User: The target is the minor tail protein of an unclassified Caudoviricetes virus.

Target sequence: MAESLPDGWRIEAEFDPGVAVIDGHYRYHAYRWATWTEKKWFREPVTKTGWIRAGYSSRFRDETVAWVQDTAKMMGGTG

Starting nanobody, numbered sequentially along the chain: QVQLQESGGGLVQAGGSLRLSCAASGSTDNLVIMGWYRQAPGKQRELVAVITLRYTGYADSVKGRFTISRDNAKNTVYLQMDSLRPEDTAVYYCNALLETPTLQDYWGQGTQVTVSS

Folding the sequences together gives this model.
């Protein structure tokens, strides 16, 4: 199978124009699915979900893939 | 069951420094990722910094000014914020992830950082 990412992870490319647009390159950012609660004045907390930056980025997609796979293994392996 | 307690927020003038702390308590044996996110009024919650056993990462807007670190003995993560700017004004939230198939998050209640010019 092609590089499948673990559930709850994805990689998105973002174009970085650099000094000039023709010299630009892509950066590959790790994203993860997150859930949080926002407090409200009415005391009914609202659950929000969404993709957030996980904090790893690289100009090389393979590096970002490897980071995600390694990180997810730490989370799912020995705890 | 992890509880996160932030501290260290406050009011500071532009160019100043603050150090945020996030103490984790409860069942902390399997913490994999900890980090800081921030949310300004009317804006989306955004990454500030993340730390794992082998990696630290920063949002572009804070690189070179903010430093994340961890004291494993205290189960505490710090965010040293230097050269603060008014645009750093936000509620800062500590975040932790434990091992889980569905990526269960834990969040603190937030600490306000206000940077005045």

Expert: All structures and changes in binding described here are predicted, not measured.

User: What is the expected affinity change for the binder's E99D mutant?

Expert: A predicted decrease. In CDR3, E99 rests against target M75 and G76. The shorter aspartate yields no reliable model of the complex, so contacts cannot explain the loss.

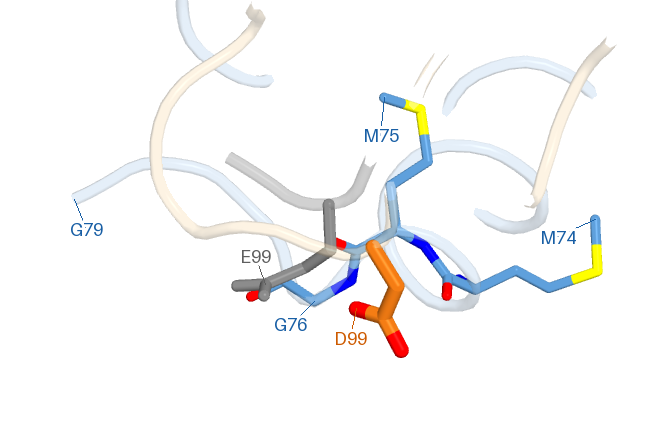
E99D is shown with the old side chain gray, the new one orange, and target M74, M75 and G76 blue. The close-ups each come from a single predicted structure, whose polar contacts are dashed; the text goes by what most predictions agree on, which may be fewer bonds.

User: Where does E99V land relative to the parent?

Expert: Above it in predicted binding, so it becomes the parent. Valine lies against target M74 and M75 instead of M75 and G76, and binder D105 gains a hydrogen bond to the target's T35 backbone. A nonpolar side chain probably suits these methionines better than an acid.

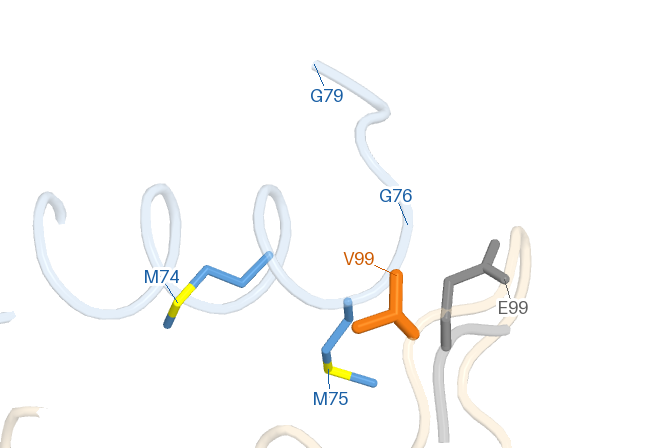
E99V is shown with target M74, M75 and G76.

User: How does binding shift, if at all, with L98I?

Expert: No real shift is predicted, so L98 stays. Either side chain at this CDR3 position only grazes target M75.

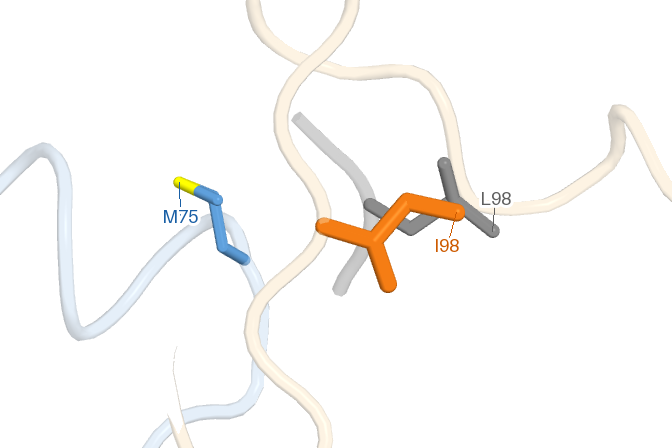
L98I is shown with target M75.

User: How does V32T fare compared with the parent?

Expert: About equally in the prediction, and it is not kept. In CDR1, V32 touches target M74 and M75. The similarly shaped threonine retains only M74, at no evident cost.

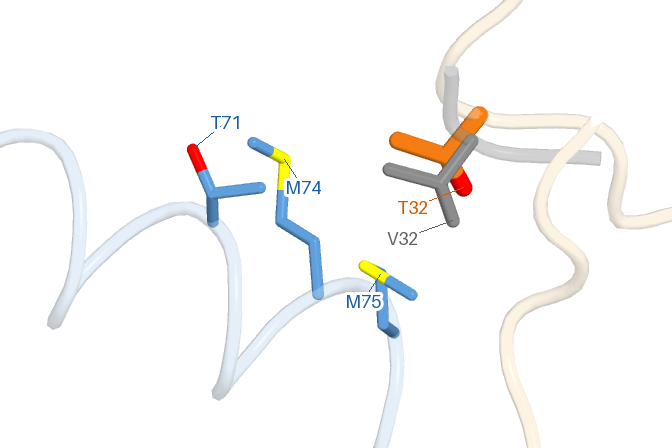
V32T is shown with target T71, M74 and M75.

User: Does V50P tend to improve or spoil binding?

Expert: It is predicted to spoil it badly. V50 in CDR2 sits against target G55, while the mutant cannot be placed with confidence. Proline may distort the strand beneath this contact.

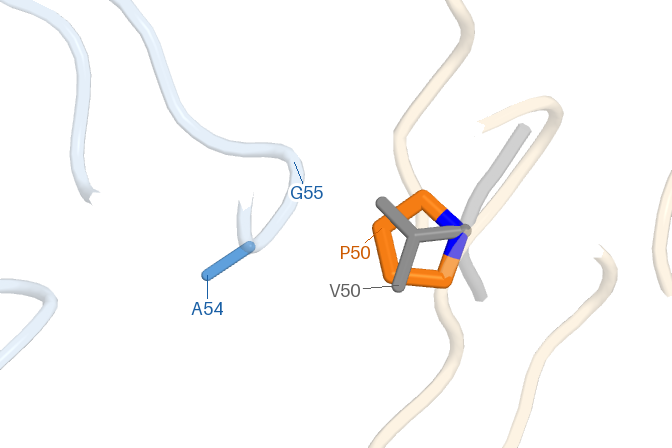
V50P is shown with target A54 and G55.

User: Rank T100K against the parent: which should bind more strongly?

Expert: The mutant is predicted to be stronger and is carried forward. In CDR3, T100 forms a hydrogen bond with target M75, backbone to backbone. Lysine instead lies along target K73 and hydrogen-bonds to its backbone. Binder V99 gains target A72, while binder V32, L97 and V99 leave M75. Since both lysines are positive, reach is a likelier explanation than attraction between their charges.

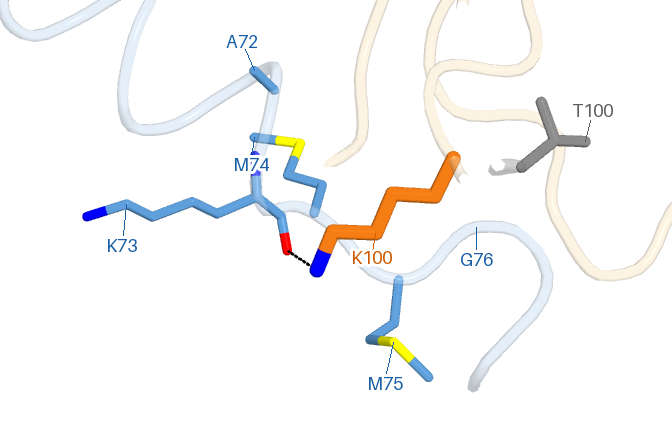
T100K is shown with target A72, K73 and M75.

User: What affinity change is expected for D105E?

Expert: A large predicted decrease. Both acids at this CDR3 position form a salt bridge with target R32, touch A34 and bond to the T35 backbone. Elsewhere some contacts appear, but binder L97 loses target W9, V99 loses target A72, and K100 loses its bond to target K73. Accommodating the longer acid may displace the loop.

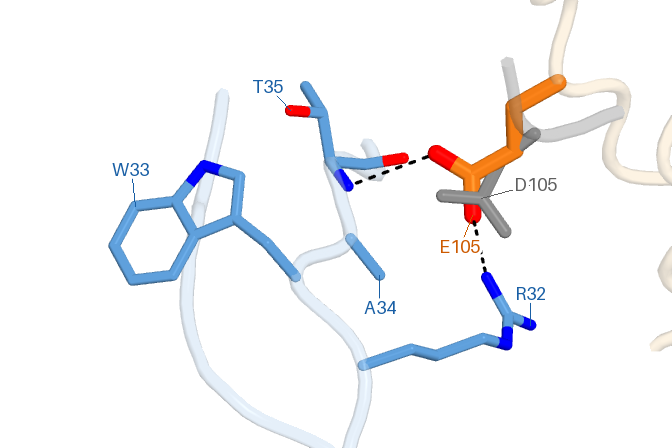
D105E is shown with target R32, A34 and T35.

User: Where does V32T land now that the parent carries E99V+T100K?

Expert: On par again in predicted binding, so V32 stays. Both residues touch target M74 here, and the hydroxyl seems to add nothing.

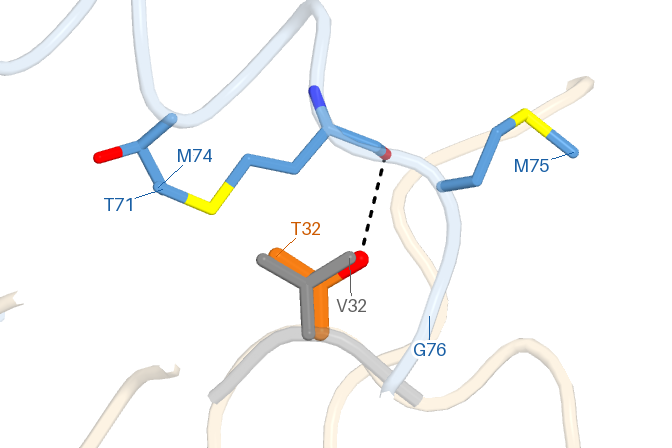
V32T is shown with target T71, M74, M75 and G76.

User: Does binding shift with the reversal V99E?

Expert: It is predicted to shift downward. Glutamate touches target M75 rather than A72. Binder K100 lets go of target K73, and L103 of target W9, although gains include a salt bridge from binder R54 to target D70. Again, an acid appears ill suited to this nonpolar patch.

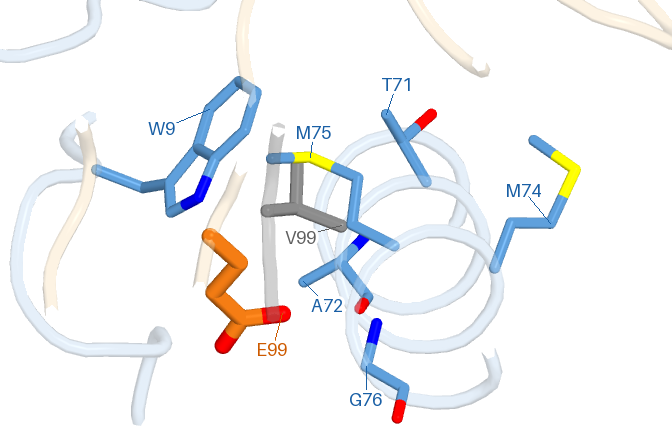
V99E is shown with target W9, A72 and M75.

User: How does D29Y fare against the target?

Expert: About as well as the parent, by prediction, and it is not adopted. D29 in CDR1 merely brushes target G76, G77 and T78, and tyrosine only skims G77. The position seems peripheral.

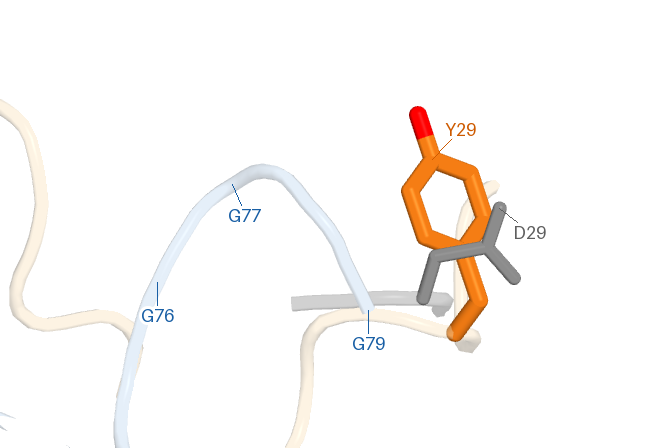
D29Y is shown with target G76, G77 and G79.

User: Is K100D likely to improve or spoil binding?

Expert: It is expected to spoil it. Aspartate gives up lysine's packing and backbone bond at target K73 and hardly reaches M75. Like threonine, it may be too short to do lysine's job, despite carrying the opposite charge to K73.

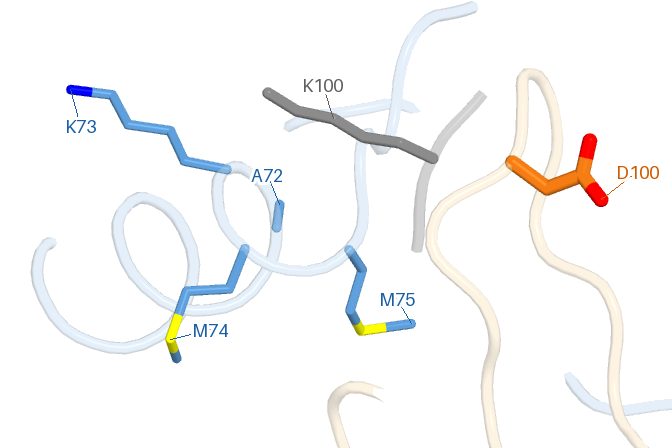
K100D is shown with target K73 and M75.

User: Which should bind more strongly, Y55A or the parent?

Expert: The parent, by a wide predicted margin. Y55 in CDR2 hydrogen-bonds to the backbone of target G55 and nestles against G55, Y56 and W67. Alanine makes no lasting contact, and binder K100 also loses target K73. The ring probably anchors the binder on this aromatic patch.

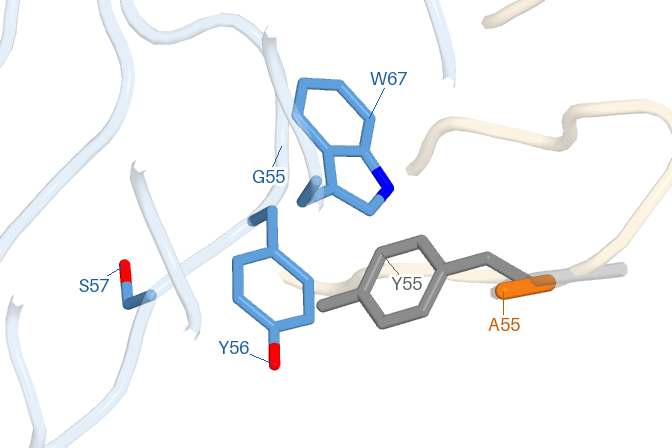
Y55A is shown with target G55, Y56 and W67.

User: What is the expected affinity change for I33F?

Expert: A predicted increase, making this the new parent. In CDR1, I33 touches target W67 and T71, whereas phenylalanine spans W9, A54, T71 and M75. Binder V32, L53 and R54 pick up target M75, M74 and D70, respectively. The ring seems to fill a largely nonpolar hollow well enough to outweigh V99 and K100 losing target A72 and K73.

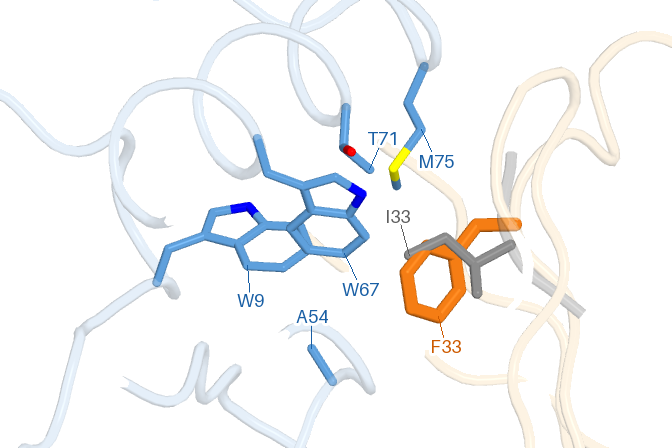
I33F is shown with target W9, A54, W67, T71 and M75.

User: Where does N95D land relative to this parent?

Expert: Level with it in the prediction, so N95 stays. This CDR3 residue's hydrogen bond to target R32 becomes a salt bridge. Binder D105 already pairs with R32, so another acid may offer little.

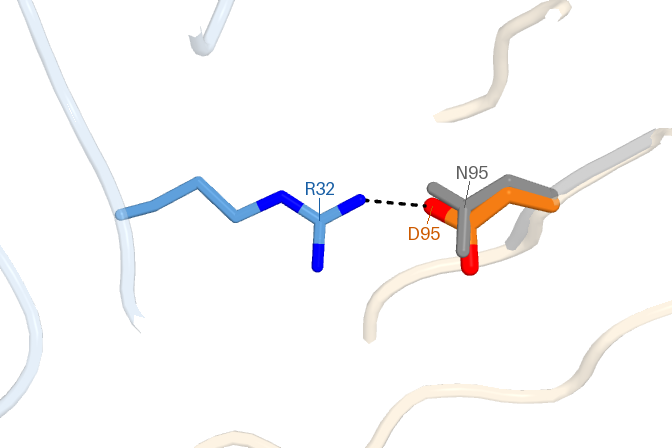
N95D is shown with target R32.

User: How, if at all, does L97S shift binding?

Expert: Sharply downward, according to the prediction. L97 in CDR3 presses against target W9, R32 and M75. Serine only hydrogen-bonds to R32, and binder L103 loses target G8 and W9. A polar bond apparently cannot replace that nonpolar packing.

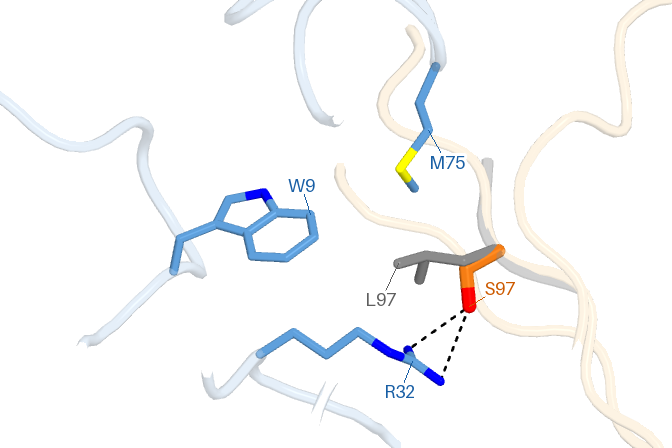
L97S is shown with target W9, R32 and M75.

User: How does F33L fare compared with the parent?

Expert: It is predicted to fare worse. Leucine touches target W67 in place of W9, A54, T71 and M75, and binder V32, L53 and L97 lose their hold on the target's methionines. Together with isoleucine, this suggests that the ring's size and shape matter beyond hydrophobicity.

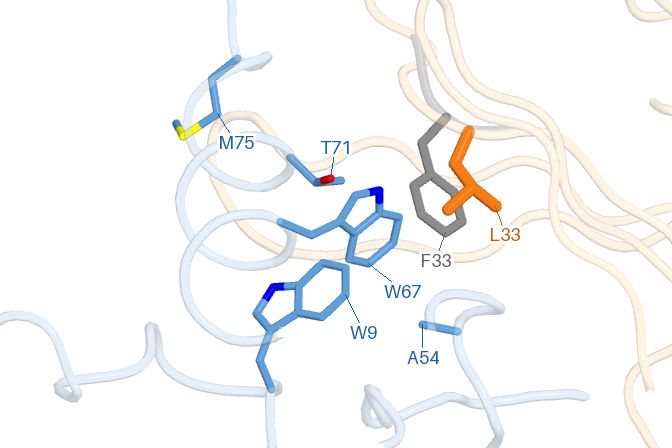
F33L is shown with target W9, A54, W67, T71 and M75.

User: Would V50Y improve or spoil binding?

Expert: It is expected to spoil it severely. Tyrosine keeps valine's contact with target G55 and adds packing and a hydrogen bond at W67. However, binder F33, L47 and L53 lose target A54, R53 and M74, respectively. The extra bulk may push the surrounding surfaces apart.

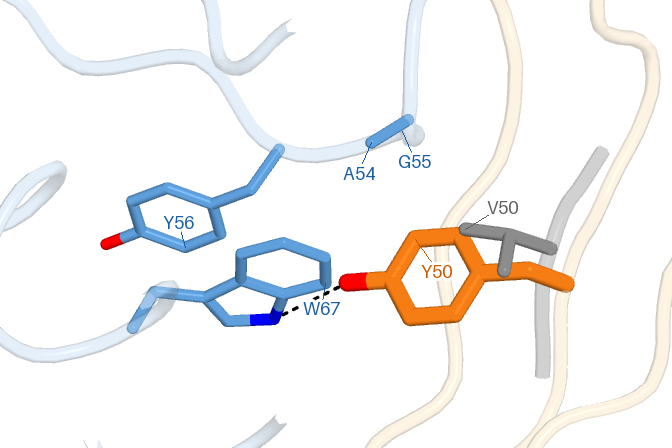
V50Y is shown with target A54, G55 and W67.

User: Which design comes out best overall?

Expert: I33F+E99V+T100K, which is predicted to bind far better than the start and has a confidently modelled interface.

Its sequence: QVQLQESGGGLVQAGGSLRLSCAASGSTDNLVFMGWYRQAPGKQRELVAVITLRYTGYADSVKGRFTISRDNAKNTVYLQMDSLRPEDTAVYYCNALLVKPTLQDYWGQGTQVTVSS

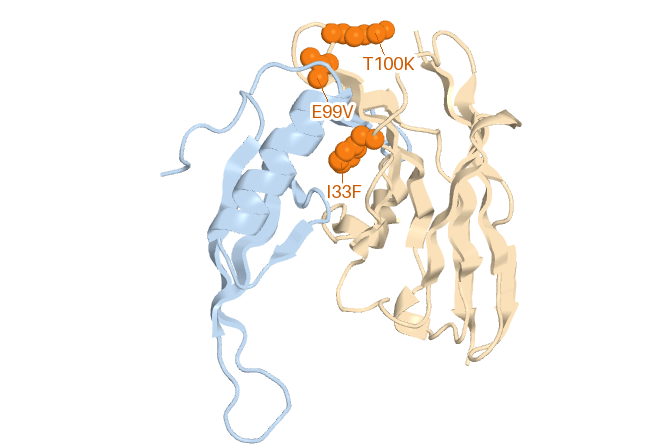
The final complex shows the target in pale blue, the binder in pale orange and the mutated side chains as orange spheres.

User: What does this target want from a binder?

Expert: The predictions favor nonpolar cover over target W9, T71, M74 and M75, provided by the binder's aromatic F33 and aliphatic L97 and V99. They also favor the binder's Y55 ring against target Y56 and W67, compact V50 against target G55, and the short acid D105 at target R32. Lysine is the preferred residue tried at binder position 100, although its K73 contacts do not survive I33F. The binder's framework Y37, R45, L47 and W107 and its R54 and D60 salt bridges also contact the target, but remain untested.

The predictions argue against acids at binder positions 99 and 100, a longer acid at 105, small residues at 55 and 97, and proline or a bulky ring at 50, while the mutations tried at 29, 32, 95 and 98 matter little. They favor a side chain that fits its surroundings over one that simply adds a hydrogen bond or salt bridge.